# Editing a nanobody against a MarR family regulator

The target is a MarR family DNA-binding transcriptional regulator from Georgenia.

Target sequence: MSDPRWLSPVERETWLSISELVTTLQGALDTRLQQHAGVTFYEYMVMAMLSEHDDRTLQLSELAELTSGSLSRLSHVLTRLERHGWVVRERSPLNPRARIATLTDEGLEKVEQTAPAHVRDVRELVFDAIAPEDVPELARILAPVLDRARPPGRRVRTGRGLGVR

Starting nanobody, numbered sequentially rather than by an antibody scheme: EVQLVESGGGLVQPGGSLRLSCAASGFTIRAGFMSWVRQAPGKGLEWIGRILARDRTDYNPSLQSLVTISRDNSKNTLYLQMNSLRAEDTATYYCARDRLYSPTDYAYWGQGTTVTVSS

The predicted pose of the binder on its target:
């Protein structure tokens, strides 16, 4: 068995920082969203993604890709969102084997009401800690890592005019 | 294809009123949040206001007494009513579809319509 190419000291330190961020940032966002809006981070992300897509509608498979969740996780979340009247699910009129989710007017209002406080949390947790001139460089550095981390069959596609950039 | 086409600009005297229109195609205008933005000659972009869920509106505080945003969903058209116009309101006016989280980062916007306020 050959040894792996071990990390340099700086690479090790950086990897430990990334690993900690992956585990703690989502939890911090969940806590804050539950406090001021009564939703989890993933629930909010599902609604926000629908709100930005043309006519607030996506196929479940596309929605799962765009929210980086499994179909099983998405299905459980959609059941909860449907109980609130924020989302409806139905069979796609264009592809009868596919299900679609649509954000309702009530769901759009929930996103509108939640977004200001969520943006304050994102600023406090992330962007207030980073010099504004460094933000473009951070985006450049993260892009290839994210591209490699996404499953090949689940690559995010830019949507119908609103796409995730 | 998504298009936004502004119209209704022109020359108007100080103190006058003008209503701008923005016809949308390729998406349903009530499905999202829509903004009006303007750019005076030699200046940067200035956000005027937006229309939100259930036609609730939100305005730039410096302009809120002068403007009203509305939409007609049956015509898929957004409107900007402007009153008590002054020379400093001379600008190109754009409608735009908002992105979430960043109201100055617009998903679509048009070519604009020019308003000139001159005595």
């Amino acid at each position: 068995m050959s040894d792996p190419r071990w990390l340099s000291p700086v690479e090790r330190e950086t990897w430990l920082s990334i690993s900690e961020l992956v585990t703690t940032l989502q939890g911090a966002l969940d806590t804050r969203l539950q406090q001021h809006a009564g939703v989890t981070f993933y629930e909010y992300m599902v609604m926000a993604m629908l709100s930005e897509h043309d006519d607030r509608t996506l196929q479940l498979s596309e929605l799962a890709e765009l929210t980086s969740g499994s179909l099983s996780r998405l299905s459980h979340v959609l059941t909860r969102l449907e109980r609130h009247g924020w989302v409806v699910r139905e069979r796609s009129p264009l592809n009868p084997r596919a299900r679609i989710a649509t954000l309702t007017d009530e769901g759009l209002e929930k996103v509108e009401q939640t977004a200001p406080a969520h943006v304050r949390d994102v600023r406090e947790l992330v962007f207030d800690a980073i010099a504004p001139e460094d933000v473009p460089e951070l985006a450049r550095i993260l892009a290839p890592v994210l591209d490699r981390a996404r499953p090949p069959g689940r690559r995010v596609r830019t949507g119908r005019g609103l796409g995730v950039r | 294809e998504v298009q936004l086409v502004e119209s209704g600009g022109g020359l108007v005297q100080p103190g006058g009123s003008l209503r701008l229109s923005c016809a949308a195609s390729g998406f349903t205008i009530r499905a999202g949040f829509m903004s009006w933005v303007r750019q005076a000659p030699g200046k940067g972009l200035e956000w005027i206001g937006r229309i939100l869920a259930r036609d609730r509106t939100d305005y730039n505080p410096s302009l809120q007494s002068l403007v009203t945003i509305s939409r007609d969903n049956s015509k898929n058209t957004l409107y900007l009513q402007m009153n008590s116009l002054r020379a400093e309101d001379t600008a190109t006016y754009y409608c735009a579809r908002d992105r979430l989280y960043s109201p100055t980062d617009y998903a679509y916007w048009g070519q604009g319509t020019t308003v000139t306020v001159s005595s």

Every structure and effect on binding here is a computational prediction, not a measurement.

1. How does predicted affinity change with Asp98→Ser + Tyr101→Phe + Tyr106→Phe? Result: It rises, and this variant becomes the incumbent, the best design so far. All three edits lie in the binder's CDR3 loop. Phe101 keeps tyrosine's contacts with target Tyr44, His118 and Val119 and adds Ala115, so this largely nonpolar patch may prefer a ring without a hydroxyl. Position 98 makes no lasting contact either way, and Phe106 only grazes target Arg160. No edit can be credited alone.

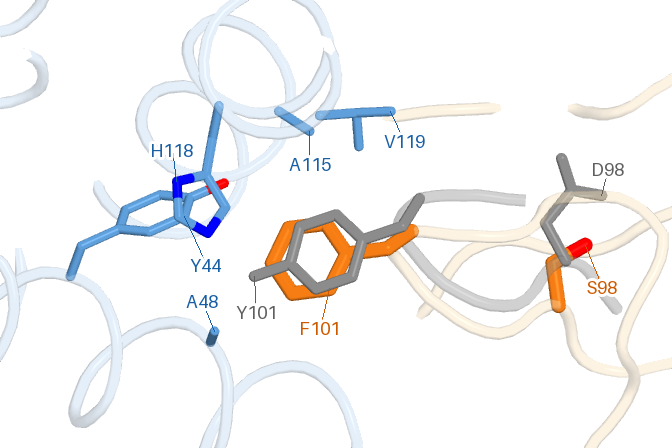
Tyr101→Phe and Asp98→Ser with target Tyr44, Ala115, His118 and Val119; old side chains are gray, new ones orange and target residues blue. These views use one predicted model apiece and draw its polar contacts as dashes; the text goes by what most predictions agree on, which may be fewer bonds.

2. Could Arg30→Ser + Ser98→Gly weaken the interaction? Result: Yes, it is predicted to weaken greatly. In CDR1, serine gives up Arg30's salt bridge to target Asp105, while binder Arg56 stops resting against target Glu109. Position 98 has no stable contact before or after, but glycine might loosen CDR3, so the lost bridge need not be the cause.

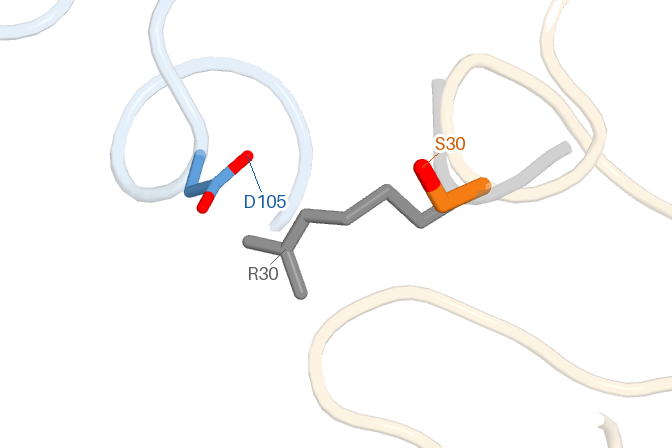
Arg30→Ser with target Asp105.

3. Does predicted binding rise after Thr28→Lys + Arg30→Ser + Pro103→Glu? Result: No, it stays about flat, and the incumbent remains. In CDR1, Lys28 keeps the backbone hydrogen bond to target Asp55 but loses threonine's other bond to it. Glu103 in CDR3, like proline, finds no partner. The salt bridge to target Asp105 disappears again, suggesting that it is dispensable and that Gly98 is the likelier problem in round 2.

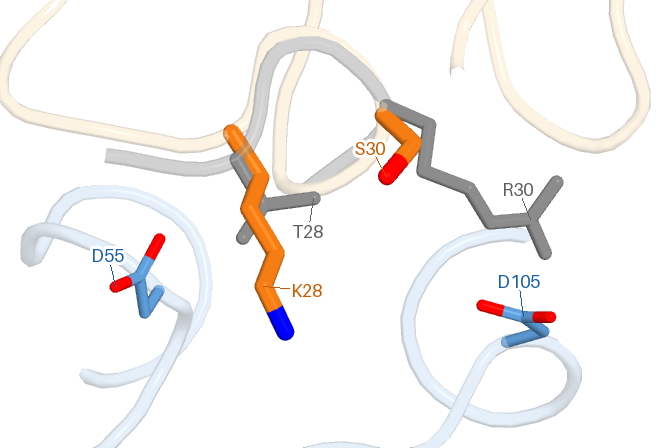
Arg30→Ser and Thr28→Lys with target Asp55 and Asp105.

4. Would the Thr28→Asn + Ala31→Trp variant bind more weakly than the incumbent, or more strongly? Result: More weakly, the prediction says. Asn28 loses threonine's hydrogen bonds to target Asp55. Trp31 still lies against that residue but lacks alanine's backbone hydrogen bond to target Arg56. A bulky ring may make it harder for CDR1 to fit this polar target loop.

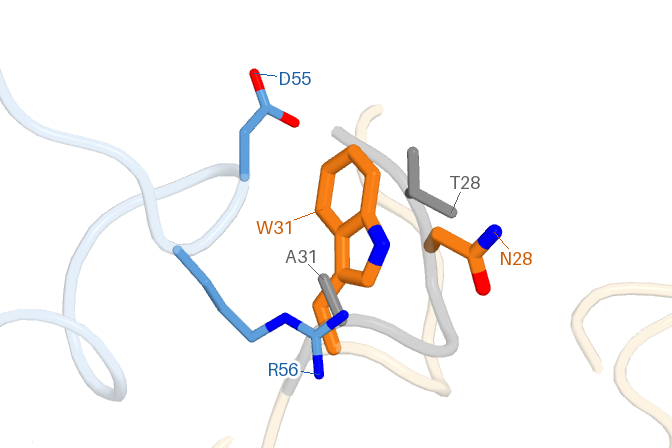
Ala31→Trp and Thr28→Asn with target Asp55 and Arg56.

5. Would one expect Ala31→Lys + Phe33→Leu + Ala53→Lys + Tyr108→Leu to bind less well than the incumbent? Result: Yes, far weaker binding is expected. In the incumbent, Ala31 meets target Asp55 and Arg56, Phe33 and Ala53 sit against the target helix bearing Leu108, and Tyr108 hydrogen-bonds to target Asp54. The variant alters all three CDRs and cannot be placed reliably, so its contacts offer no explanation.

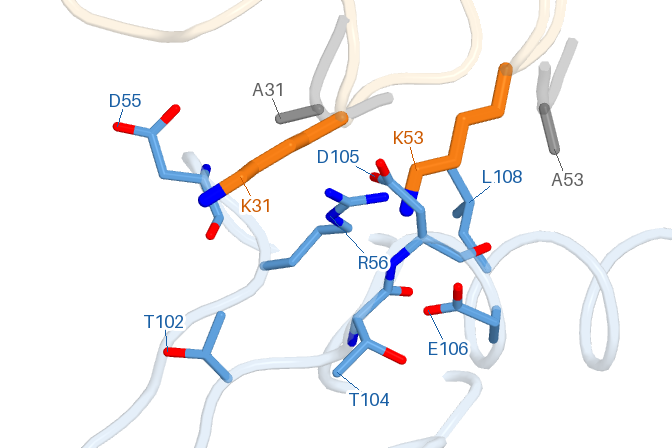
Ala53→Lys and Ala31→Lys, laid onto the incumbent's pose, with target Asp55, Arg56, Asp105 and Leu108.

6. Is Thr28→Lys + Arg30→Ser + Arg99→Gly worth making? Result: Probably not; binding is predicted to fall. The first two edits are tolerated in round 3, which casts suspicion on Gly99. Arg99 only brushes target Glu52 and Gly159, yet in the variant binder Arg97 loses its salt bridge to target Asp54, and Phe101 leaves target Tyr44 and Ala115. Glycine may again be unsettling CDR3.

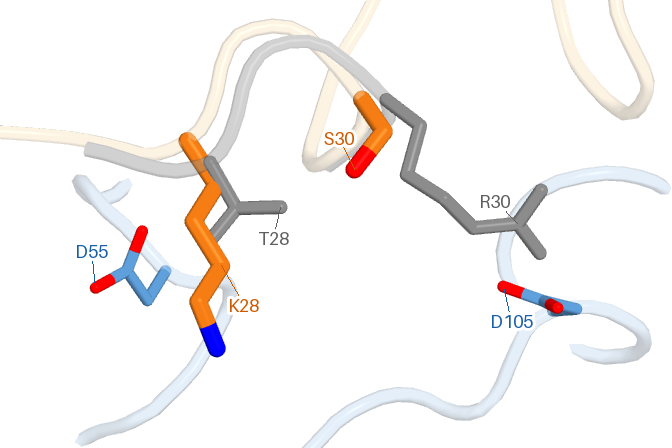
Arg30→Ser and Thr28→Lys with target Asp55 and Asp105.

7. What happens to predicted affinity with Phe33→Met + Ala53→Ile? Result: It rises, and both edits join the incumbent. In CDR2, Ala53 touches target Leu108 and Glu109; isoleucine extends that packing to Asp105 and Glu112 and keeps the backbone hydrogen bond to Glu112. Met33 only skims target Glu112, where phenylalanine lies against both it and Leu108, and binder Arg56 loses its salt bridge to Glu112. Fuller coverage of the helix by Ile53 plausibly outweighs these losses, though neither edit is tested alone.

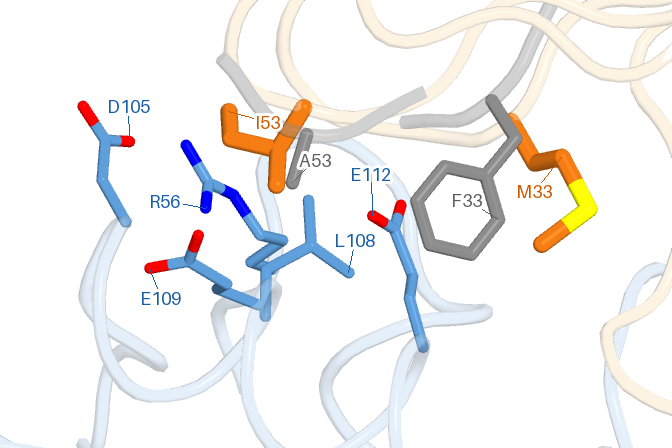
Ala53→Ile and Phe33→Met with target Asp105, Leu108, Glu109 and Glu112.

8. Could Thr28→Arg + Ile53→Tyr + Arg97→Lys weaken the interaction? Result: Yes, a large loss is predicted. Arg28 gains a salt bridge to target Asp55 and Tyr53 a hydrogen bond to target Asp105, but Tyr53 no longer packs against target Glu112. In CDR3, Lys97 loses arginine's salt bridge to target Asp54 and its hydrogen bond to the target's His53 backbone. Keeping the charge apparently does not replace arginine's reach and bonding geometry.

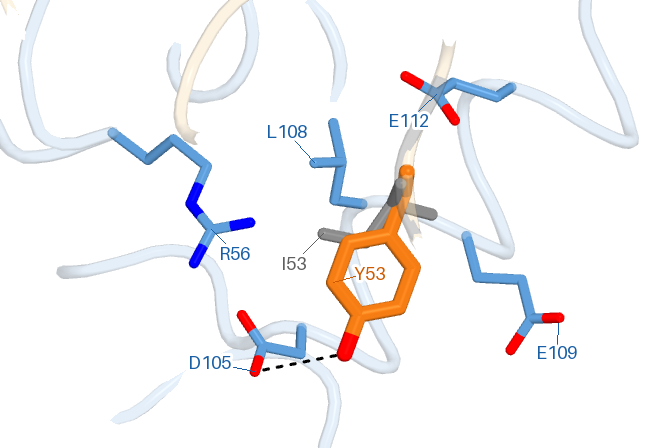
Ile53→Tyr with target Asp105, Leu108, Glu109 and Glu112.

9. Does predicted binding rise after Thr28→Lys + Ala31→Tyr + Met33→Trp + Ile53→Ala? Result: No, it falls. The binder shifts on the target. Trp33 covers target Leu108 and hydrogen-bonds to Glu112, but Ala53 covers less of that helix than isoleucine. Lys28 and Tyr31 lose their predecessors' hydrogen bonds to target Asp55 and Arg56, although Tyr31 leans on both. The added aromatic surface seems not to repay these losses.

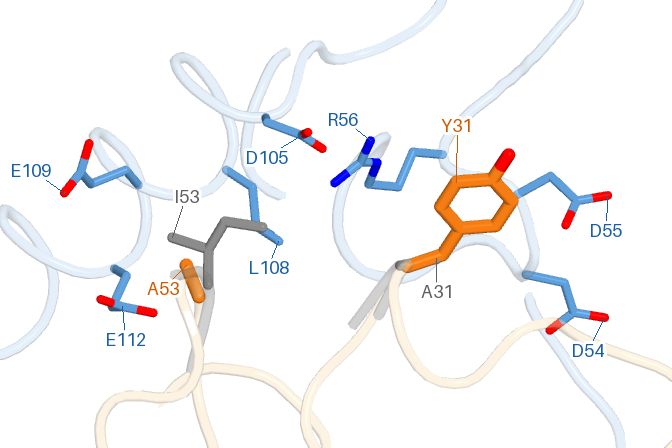
Ile53→Ala and Ala31→Tyr with target Asp55, Arg56, Leu108 and Glu112.

10. Would the binder with Arg30→Ser + Ile53→Gly + Asp105→Gly + Ala107→Arg be weaker than the incumbent, or stronger? Result: Much weaker, by prediction. No trustworthy placement emerges, so the new contacts are unknown. Gly53 removes a side chain that spans the target helix. In the incumbent's CDR3, binder Asp105 has no lasting contact and Ala107 just reaches target Arg160, which might repel an arginine. The cause remains uncertain.

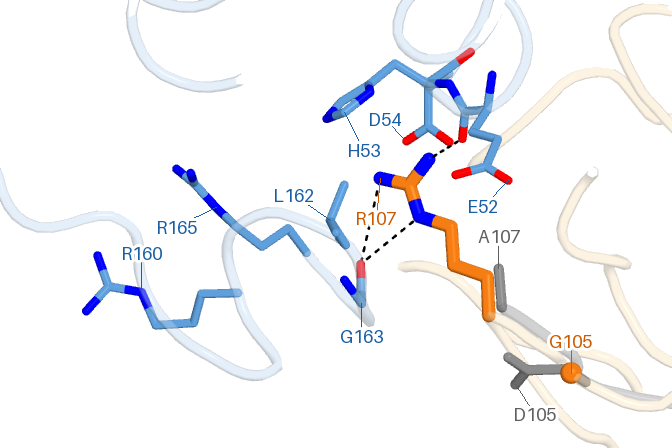
Binder Ala107→Arg and Asp105→Gly with target Glu52, Asp54 and Arg160.

11. Would one expect poorer binding from Arg30→Ser + Ile53→Ala + Phe101→Tyr + Phe106→Tyr? Result: Yes, weaker binding is predicted. Ala53 gives up packing against target Asp105 and Glu112, and Tyr101 lacks the contacts that Phe101 now makes with target Met45 and Ala48. Ser30 drops the salt bridge to target Asp105, while position 106 stays unengaged. Reversing parts of rounds 1 and 7 supports Ile53 and Phe101 without separating their effects.

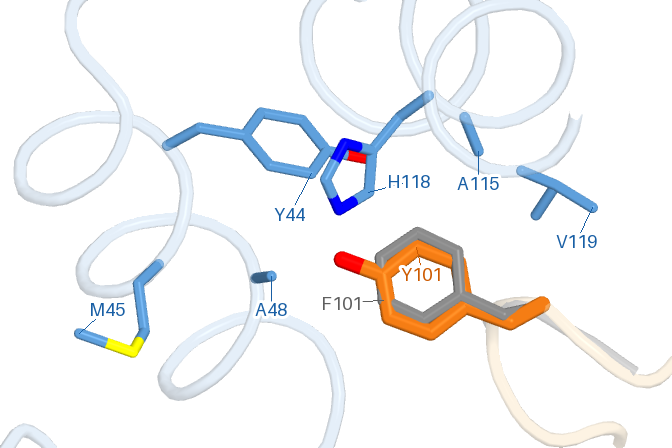
Phe101→Tyr with target Tyr44, Met45, Ala48 and Val119.

12. Is Thr28→Lys + Arg30→Ser + Ala31→Asn + Pro103→Lys worth making? Result: Probably, yes. A gain in binding is predicted, and all four edits enter the incumbent. Asn31 keeps the backbone hydrogen bond to target Arg56 and adds another to it, while Met33 settles against target Glu112. This comes despite losing Thr28's bonds to target Asp55, Arg30's bridge to target Asp105 and Arg97's bridge to target Asp54. Comparison with round 3 points to the small amide of Asn31, although Lys103, which makes no stable contact, also differs.

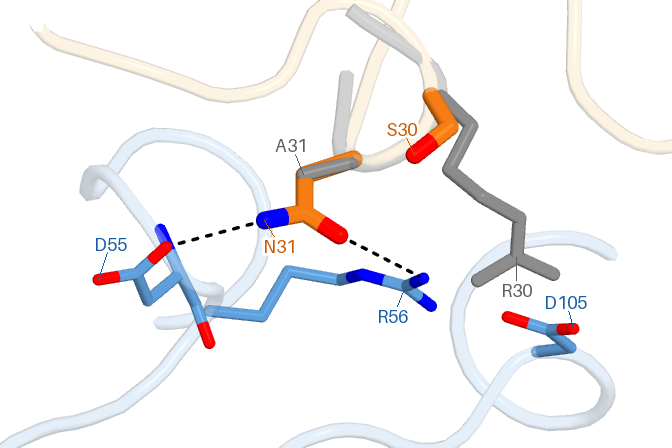
Ala31→Asn and Arg30→Ser with target Asp55, Arg56 and Asp105.

13. How does predicted affinity respond to Phe101→Ile + Phe106→Leu? Result: It falls. Phe101 spans target Tyr44, Met45, Ala115, His118 and Val119, whereas isoleucine reaches only Val119. The binder shifts and Asn31 loses a hydrogen bond to target Arg56, though Arg97 regains its salt bridge. Position 106 has no lasting contact either way, so the likely lesson is that this patch needs a broad ring as well as hydrophobicity.

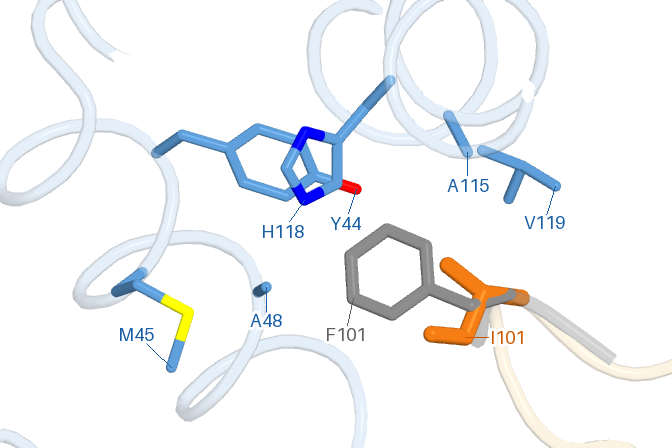
Phe101→Ile with target Tyr44, Met45, Ala115, His118 and Val119.

14. Could Asn31→Gln + Met33→Asn + Thr104→Phe weaken the interaction? Result: Yes, it is expected to weaken sharply. The longer Gln31 trades hydrogen bonds with target Arg56 for contact with Asp55, and Asn33 scarcely reaches target Glu112. Binder Phe27 and Tyr108 both let go of target Asp54. Position 104 in CDR3 remains unengaged. Amide length at 31 may matter, but the other edits could share the blame.

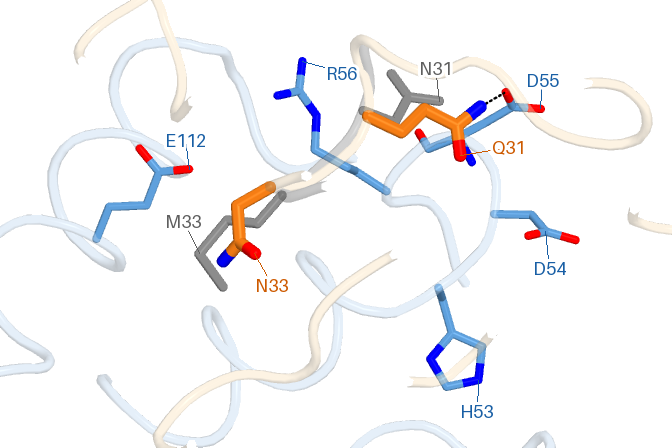
Asn31→Gln and Met33→Asn with target Asp54, Asp55, Arg56 and Glu112.

15. Does predicted binding rise after Met33→Ser + Leu52→Lys? Result: No, it stays roughly level, and neither edit is kept. Ser33 replaces methionine's packing against target Glu112 with a hydrogen bond, and Lys52 in CDR2 rests on that glutamate as leucine does. Both positions seem to have some latitude, unless opposing effects cancel.

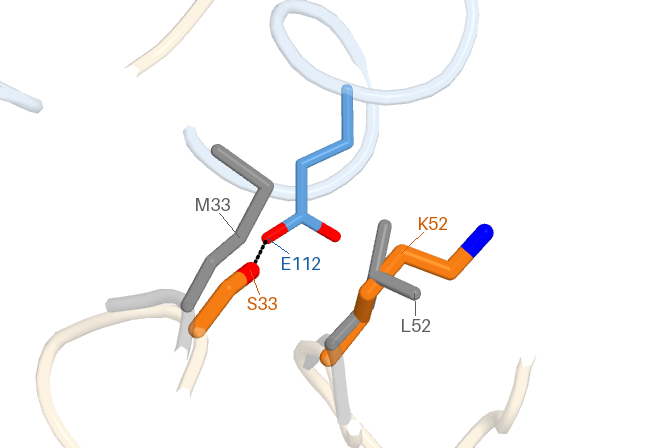
Met33→Ser and Leu52→Lys with target Glu112.

16. Would Met33→Tyr + Ile53→Ala + Asp58→Glu + Phe101→Tyr bind more weakly than the incumbent, or more strongly? Result: Far more weakly, as computed. Tyr33 adds packing and a hydrogen bond to the backbone of target Leu108, but Ala53 loses target Asp105 and Glu112, including the backbone hydrogen bond. Tyr101 loses target Met45, and position 58 in CDR2 has no stable contact either way. The losses at 53 and 101 echo round 11 and probably contribute.

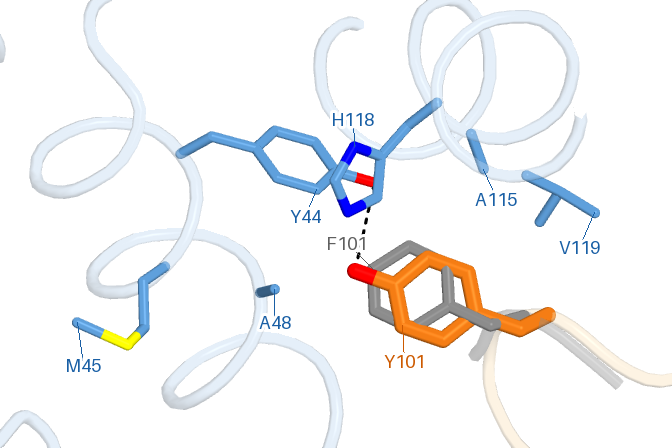
Phe101→Tyr with target Tyr44, Met45, Ala115 and His118.

The best design is the incumbent from round 12. It carries the edits of rounds 1, 7 and 12, has a confidently modelled interface and is predicted to bind far better than the start.

Final sequence: EVQLVESGGGLVQPGGSLRLSCAASGFKISNGMMSWVRQAPGKGLEWIGRILIRDRTDYNPSLQSLVTISRDNSKNTLYLQMNSLRAEDTATYYCARSRLFSKTDFAYWGQGTTVTVSS

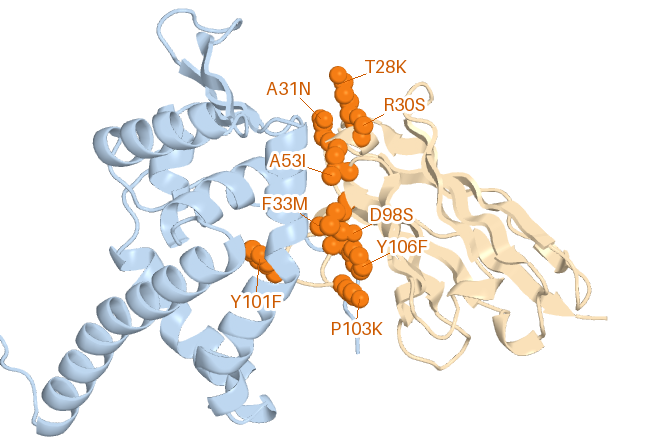
The whole final complex, with the target pale blue, the binder pale orange and side chains that differ from the start as orange spheres.

The predictions favor three main side chains, each inferred from combined edits. Phe101 lays a nonpolar ring across target Tyr44, Met45, Ala115, His118 and Val119. Ile53 fits a branched aliphatic group against the target helix from Asp105 to Glu112. Asn31 offers a short amide to target Arg56. Around them, binder Arg54 and Arg56 pair with that helix's glutamates, Leu100 nestles against target Ala48, Glu52 and Val111, and Tyr108 hydrogen-bonds to target Asp54. Binder positions 28 and 30 can give up their polar contacts, and Ser33 with Lys52 does about as well as Met33 with Leu52.

The predictions disfavor designs with bulky residues at 31, alanine, glycine or tyrosine in place of Ile53, lysine at 97, glycine at 98 or 99, and isoleucine or tyrosine in place of Phe101. They also argue against trading the packing at 53 and 101 for extra polar bonds elsewhere.